Mutating a nanobody against human apolipoprotein D

Target, apolipoprotein D: QAFHLGKCPNPPVQENFDVNKYLGRWYEIEKIPTTFENGRCIQANYSLMENGKIKVLNQELRADGTVNQIEGEATPVNLTEPAKLEVKFSWFMPSAPYWILATDYENYALVYSCTCIIQLFHVDFAWILARNPNLPPETVDSLKNILTSNNIDVKKMTVTDQVNCPKLS

Starting nanobody: EVQLVESGGGVVQPGGSLRLSCAASGFSIINLAMYWYRQAAGIERELIASIGPGDITFYVDSVKGRFTISRDNSENTMYLQMNSLRAEDTGLYYCAAVGLYRIVVMKYWGQGTLVTVSS

Computed backbone of the complex, before any changes:
């Protein structure tokens, strides 16, 4: 659980972010866990839509071997901050922030999301994503250091099971 | 399925007490932000008490000292002990919880339990 007292941190995001290089498949390597996430082979696929928005397809493999997935749309919050996006999955759900803190486009991405809640609580999430279903441990440690240097707690981060995972889409 | 079910409402005289329960199913309430709201006739639903991470509590001035919010993690249930009840406490009492669906922060509501304070 990612509930904390205080305001959301405001870490710096990826400079000169180019969304066209970010598209395609990303595997989840580690995360600050959510209440309802317990699948394996968690992966995302991002593609450009005709209207300029980004199609988000998140997939996971359930224990019974079936694929669970959800589609959404991502858009930049404003044109001057391309690494700060918001994601919307359904008309009845609020949008969620999606900030790319660091990426080399070809191997890794560090994603952060923080939502303020009444009475000065916040909920944050973080993901370490990779183009392959693995990352070197030193890369993972470097990305976690970006989080801790910005007062984002990494103690609850968990490793996602990516053993023998197929491409789901 | 995520569910919140309130109970314990009823009719009580001024100065009386009631204990409301909010039983959660489909998720654990440990360390979540949870809330009690009340809605009087013709008025928008108002926050009256909250319990958050580390069991930090908050109360609006109108209930402070009279109401106590708590939770029992082993029973997955939040409570509102209401003492020294007044006529203005009459209303429909809702519990709410902040839950997480992927990266989306969702607020879940119960159906409400009616409290009537009348002589």
């Amino acid at each position: 659980q990612a509930f904390h007292l205080g305001k959301c941190p405001n870490p710096p995001v990826q400079e000169n972010f180019d969304v066209n290089k970010y598209l395609g498949r990303w595997y989840e390597i580690e995360k600050i866990p959510t209440t309802f996430e317990n699948g394996r082979c968690i992966q995302a696929n991002y593609s450009l839509m005709e209207n300029g928005k980004i199609k988000v397809l998140n997939q996971e493999l359930r224990a019974d071997g079936t694929v669970n997935q959800i589609e959404g749309e991502a858009t930049p919050v404003n044109l001057t901050e391309p690494a700060k996006l918001e994601v919307k999955f359904s008309w009845f759900m609020p949008s969620a922030p999606y900030w790319i803190l660091a990426t080399d486009y070809e191997n890794y991405a560090l994603v952060y999301s923080c939502t303020c809640i009444i009475q000065l609580f916040h909920v944050d999430f973080a993901w370490i994503l990779a183009r392959n279903p693995n990352l070197p441990p030193e890369t993972v440690d470097s990305l976690k250091n970006i989080l801790t240097s910005n007062n984002i707690d990494v103690k609850k981060m968990t490793v996602t099971d990516q053993v023998n995972c197929p491409k789901l889409s | 399925e995520v569910q919140l079910v309130e109970s314990g409402g009823g009719v009580v005289q001024p100065g009386g007490s009631l204990r409301l329960s909010c039983a959660a199913s489909g998720f654990s309430i440990i360390n979540l932000a949870m809330y009690w709201y009340r809605q009087a006739a013709g008025i928008e639903r108002e926050l009256i008490a909250s319990i958050g991470p580390g069991d930090i509590t908050f109360y609006v001035d109108s209930v402070k000292g009279r109401f106590t919010i708590s939770r029992d993690n082993s029973e997955n249930t939040m409570y509102l002990q209401m003492n020294s009840l007044r006529a203005e406490d009459t209303g429909l009492y809702y519990c709410a919880a902040v839950g997480l669906y992927r990266i989306v922060v969702m607020k879940y509501w119960g159906q409400g339990t009616l409290v009537t304070v009348s002589s």

The site is largely hydrophobic. In the starting model, the nanobody's CDR3 lies against target strand residues including I70, A96, T115, I117, F125 and W127, and loop residues F3, F89, M93 and P94. CDR1 and CDR2 add contacts around target F3, I118 and F121. Both chains are numbered sequentially, with no antibody numbering scheme, and all mutations are in the binder. The structures and binding outcomes here are all computed, not measured. Each variant is made from the best design so far, the working design, and compared with it.

(1) A33→S + P53→I + R102→G is predicted to bind more weakly than the starting nanobody, which remains the working design. Originally, A33 in CDR1 and P53 in CDR2 both rest against target F3 and F121, while R102 in CDR3 meets target I70. The variant cannot be placed reliably, so its contacts offer no way to separate the three effects.

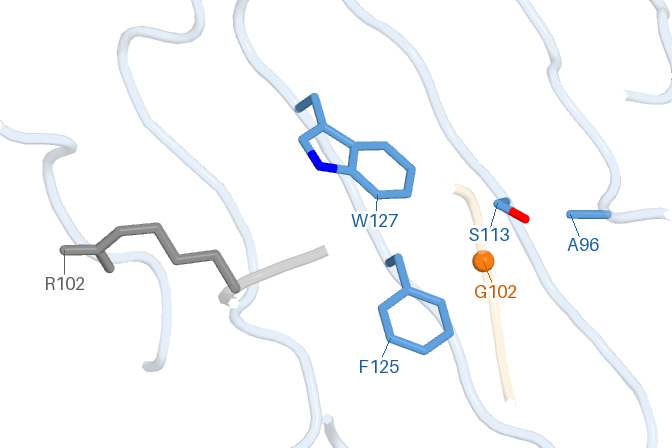
R102→G with the old binder overlaid on the new pose, showing the old side chain in gray, the new residue in orange, and target A96, S113, F125 and W127 in blue. Throughout, dashed lines are the polar contacts of just the one model drawn; a bond that most other predictions lack is treated as absent in the text.

(2) With K107→E, the modelled interface improves, and this becomes the working design. The CDR3 lysine only grazes target I118, whereas glutamate lies against target I117 and I118 and hydrogen-bonds to the I118 backbone. A carboxylate can accept a hydrogen bond from a backbone NH, which lysine's amine cannot, and that may explain the gain. The pose also shifts. Framework Y37 gains packing and its own backbone hydrogen bond at target I118, and framework L47 reaches target L120. Binder V2 and F27 leave target F36, and binder L32 leaves target F3.

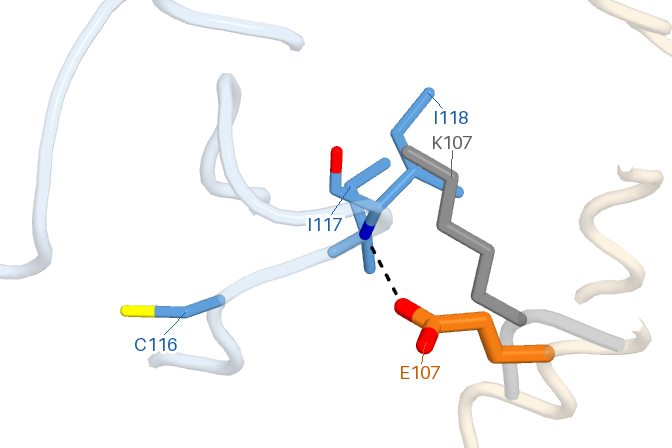
K107→E beside target C116, I117 and I118, with the old binder overlaid on the new pose.

(3) L100→Y + Y101→W + V105→Q is expected to be a much weaker binder and is dropped. In the working design, these CDR3 residues touch target Q1 and F3, I70 and M93, and T115 and I117, respectively. No dependable pose emerges for the variant. Two bulkier rings might crowd the site, or glutamine might suit the valine's spot poorly, but neither effect is isolated.

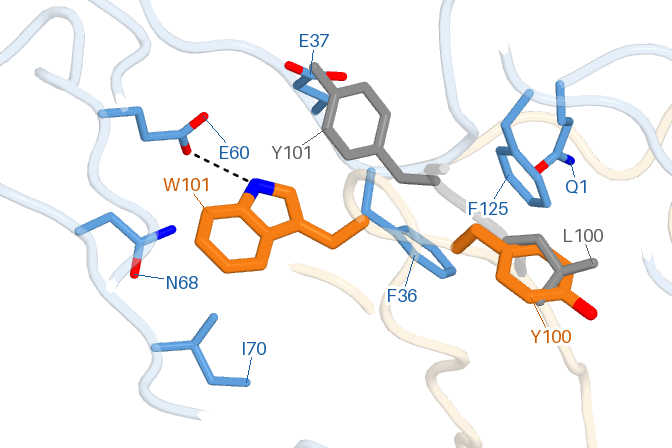
L100→Y + Y101→W near target Q1, F36, I70 and F125, with the old binder overlaid on the new pose.

(4) R102→G alone makes the modelled interaction much weaker, so arginine stays. It sits against target I70, and without it the binder's placement becomes uncertain. Although arginine ends in a charge, its long hydrocarbon stem can cover a nonpolar surface. Glycine removes that stem and makes the backbone more flexible, either of which could unsettle CDR3.

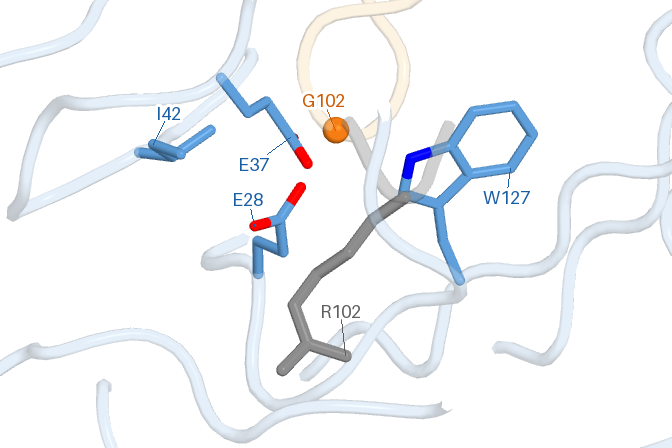
R102→G with target E28, E37, I42 and W127, the old binder overlaid on the new pose.

(5) L32→F + M106→F is predicted to bind more tightly, and both mutations carry forward. In CDR3, methionine touches target P94, while phenylalanine spans target M93 and P94. CDR1 position 32 has no lasting target contact in either form. Binder L100 also trades target F3 for F125. The extra reach at 106 is a tempting explanation, but this pair cannot show which mutation is responsible.

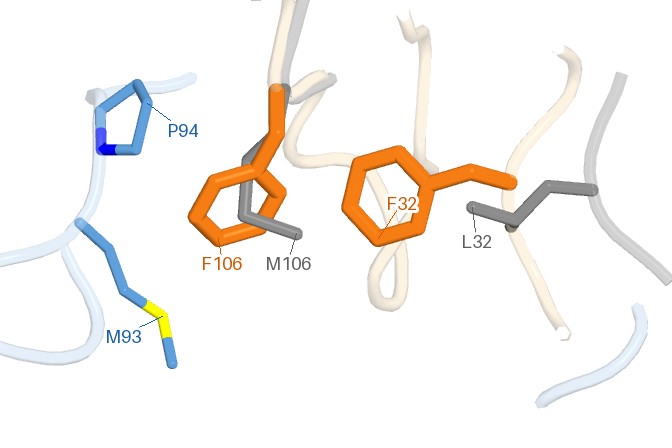
L32→F + M106→F, with target M93 and P94.

(6) A33→S + D55→G + F58→N is computed to be favorable, and all three join the working design. None of these CDR1 and CDR2 positions holds a consistent target contact just before or after the change, so the contacts do not explain the result.

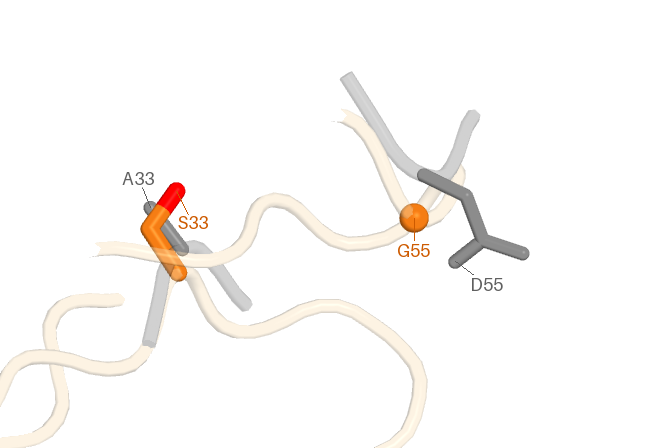
A33→S + D55→G, with no target residue near enough to draw.

(7) With Y35→M + V98→M, the modelled interface deteriorates sharply, and neither is kept. CDR1 position 35 still touches target I118. In CDR3, valine bridges target F3 and I117, whereas methionine meets target I117 and I118. Framework W109 moves from target I118 to Q119, and binder I103 picks up target F89. Flexible methionines may support this patch less well than a ring and a compact branched side chain do.

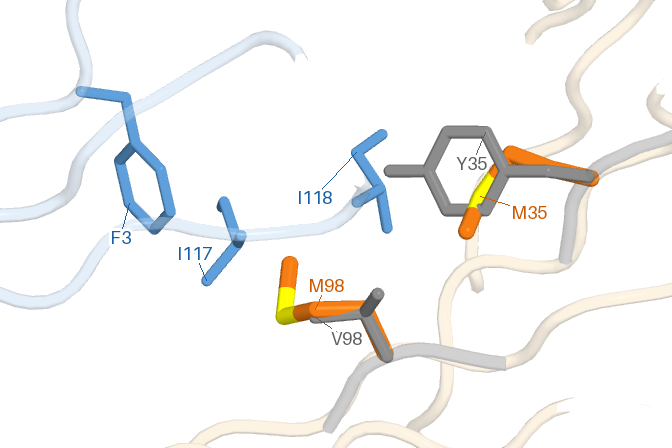
Y35→M + V98→M beside target F3, I117 and I118.

(8) Y35→F + Y101→F + V105→S is predicted to bind more weakly and is set aside. Both phenylalanines keep the tyrosines' partners, with position 35 adding target F3 and position 101 adding target F89. Serine, however, only brushes target P94, T115 and I117, where valine packs against the last two. Binder L100 swaps target F125 for V123, and binder I103 loses target F36. Losing valine's nonpolar bulk is a plausible cause, though the missing tyrosine hydroxyls could matter too.

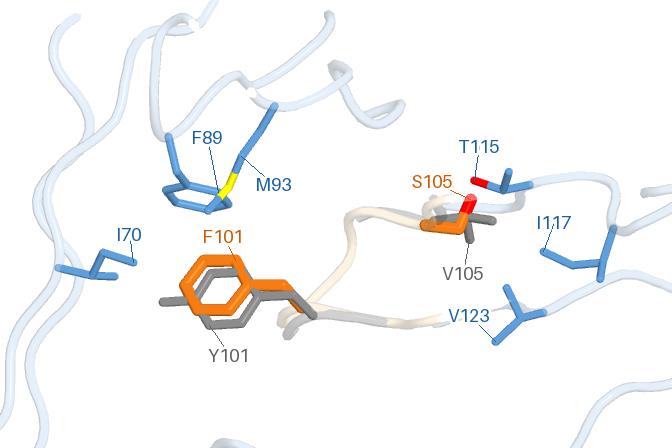
Y101→F + V105→S among target I70, F89, M93, T115 and I117.

(9) G54→D + R102→G + F106→L is computed to be unfavorable, leaving the working design unchanged. Binder R102 by now contacts target F36 as well as I70, while glycine merely skims target T34 and F125. Leucine at 106 keeps target P94 but loses M93, and CDR2 position 54 stays off the interface. Binder L100 exchanges target Q1 and F125 for F3, and binder I103 leaves target F36. New hydrogen bonds from binder S33 and the N31 backbone to target Q1 apparently do not make up for the lost packing.

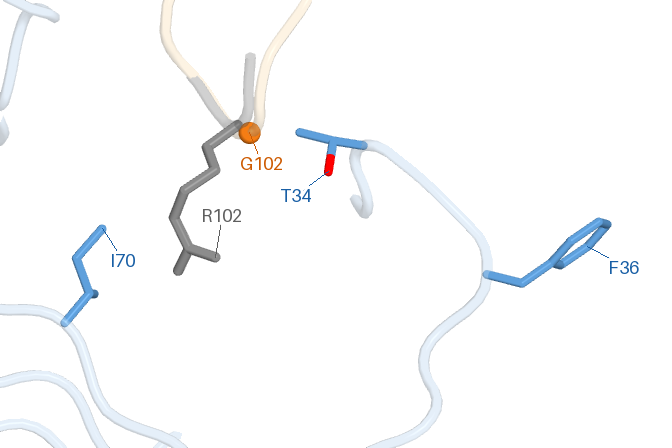
R102→G near target T34, F36 and I70.

(10) For L100→F + R102→G, the modelled interaction gets far weaker, and the pair is discarded. Leucine touches target Q1 and F125, whereas phenylalanine reaches target Q1, F3, F36, I117 and V123. Glycine again gives up arginine's packing against target F36 and I70. Binder L47, V98 and I103 lose target L120, F3 and F36, respectively, although binder Y37 takes up L120. A side chain can therefore gain neighbors while the interface as a whole suffers, but with R102→G present, the ring's own effect is unknown.

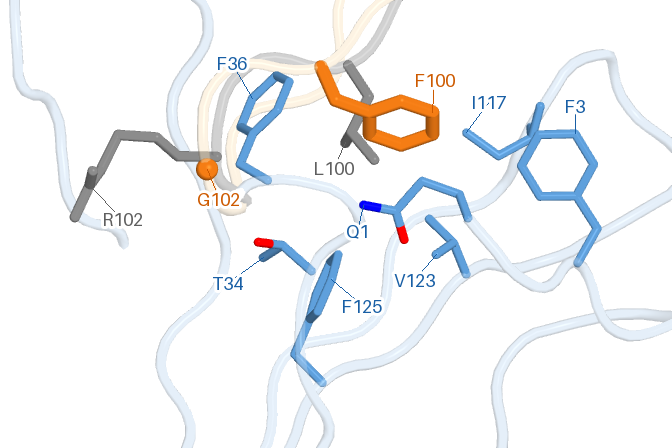
L100→F + R102→G among target Q1, F3, F36, I117, V123 and F125.

(11) I56→T + R102→G + F106→L is expected to be a weaker binder and is not adopted. CDR2 position 56 has no regular target partner either way. Glycine at 102 makes only glancing contact with target T34, F36 and F125, and leucine at 106 loses target M93. Binder V104 picks up that methionine, but binder I103 loses target F36 and binder L100 moves from target F125 to V123. Thinner CDR3 packing seems the likeliest explanation.

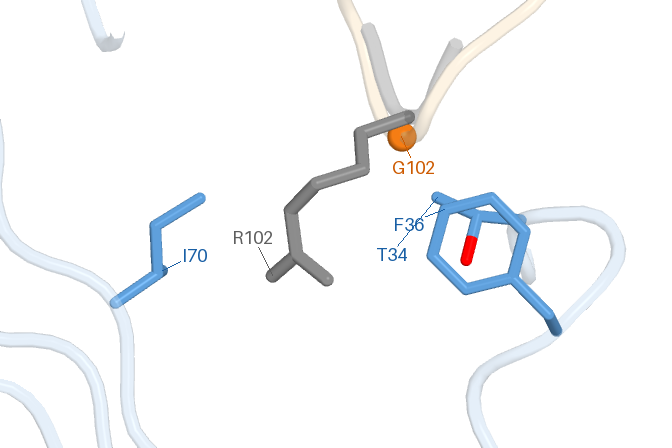
R102→G alongside target T34, F36 and I70.

(12) The modelled interface deteriorates with I56→T + R102→G, so the working design stands. Position 56 remains out of contact, and glycine replaces arginine's hold on target F36 and I70 with faint contacts to target T35 and F125. Binder L100 gains target T35, and binder I103 moves from target F36 to T34. Binder F106 is unchanged here, so retaining it does not rescue the other two mutations of variant 11.

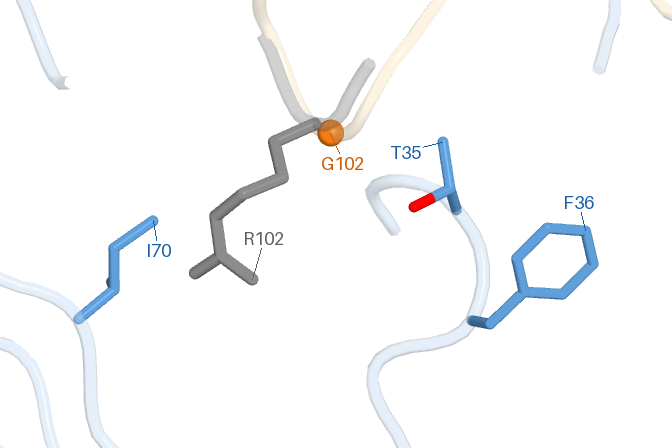
R102→G beside target T35, F36 and I70.

(13) F106→M is predicted to bind about as tightly as the working design, which keeps phenylalanine. Methionine holds target P94 and loses M93, suggesting that this M93 contact contributes little. Since the variant undoes half of variant 5 at no clear cost, that earlier gain cannot simply be assigned to the ring at 106.

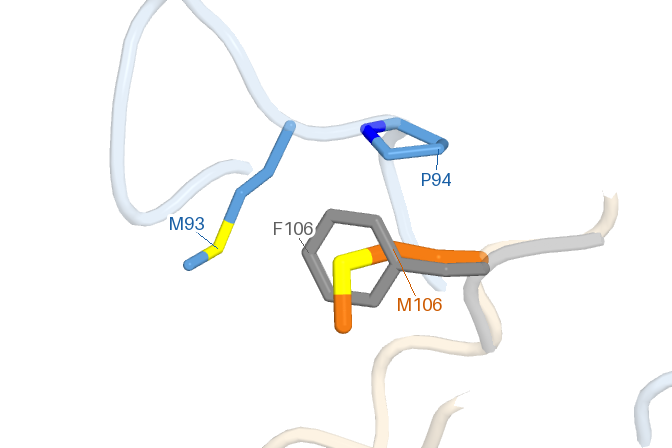
F106→M next to target M93 and P94.

(14) Y101→W + R102→G + F106→L is computed to be unfavorable and is not kept. Tryptophan retains target I70 and M93 and adds F89, and leucine this time holds both target M93 and P94. Binder S33 gains a hydrogen bond to target Q1, while binder Y37 and E107 gain target L120 and I117, respectively. Against that, glycine sheds arginine's packing on target F36 and I70, binder L100 loses target F125, and binder I103 loses target F36. The pattern again points toward R102→G without settling whether tryptophan is tolerated.

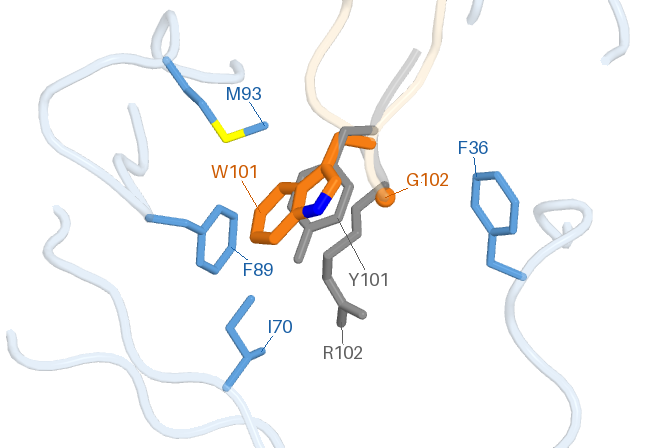
Y101→W + R102→G among target F36, I70, F89 and M93.

The best design overall is variant 6, which carries L32→F + A33→S + D55→G + F58→N + M106→F + K107→E. It is predicted to bind far more tightly than the start, with moderate confidence in the modelled interface.

Final nanobody: EVQLVESGGGVVQPGGSLRLSCAASGFSIINFSMYWYRQAAGIERELIASIGPGGITNYVDSVKGRFTISRDNSENTMYLQMNSLRAEDTGLYYCAAVGLYRIVVFEYWGQGTLVTVSS

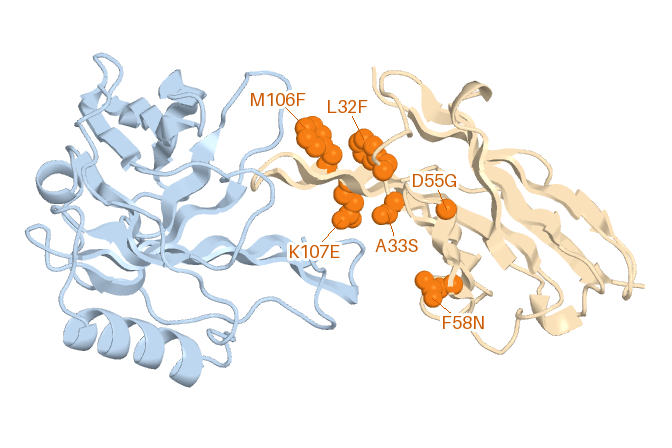
The final complex, with the target in pale blue, the binder in pale orange and the side chains that differ from the start as orange spheres.

For this target, the predictions favor a mostly hydrophobic CDR3. Binder V98 and V105 supply compact side chains around target I117, L100 and I103 supply aliphatic bulk around target F125, and Y101 and V104 cover target I70, F89, M93 and P94. These preferences are tentative, because the positions change only in combination or not at all. At binder position 106, either phenylalanine or methionine serves against target P94.

The clearest predicted preferences are glutamate over lysine at binder 107 and arginine over glycine at 102. The glutamate joins binder Y37 in hydrogen-bonding to the backbone of target I118, with binder Y35 and W109 packed on the same residue, while the arginine spans target F36 and I70. Glycine at 102 is the main thing to avoid, since every variant containing it is predicted to bind more weakly. The predictions also disfavor the combinations that put a polar residue at 105, an aromatic ring at 100, or methionines at both 35 and 98.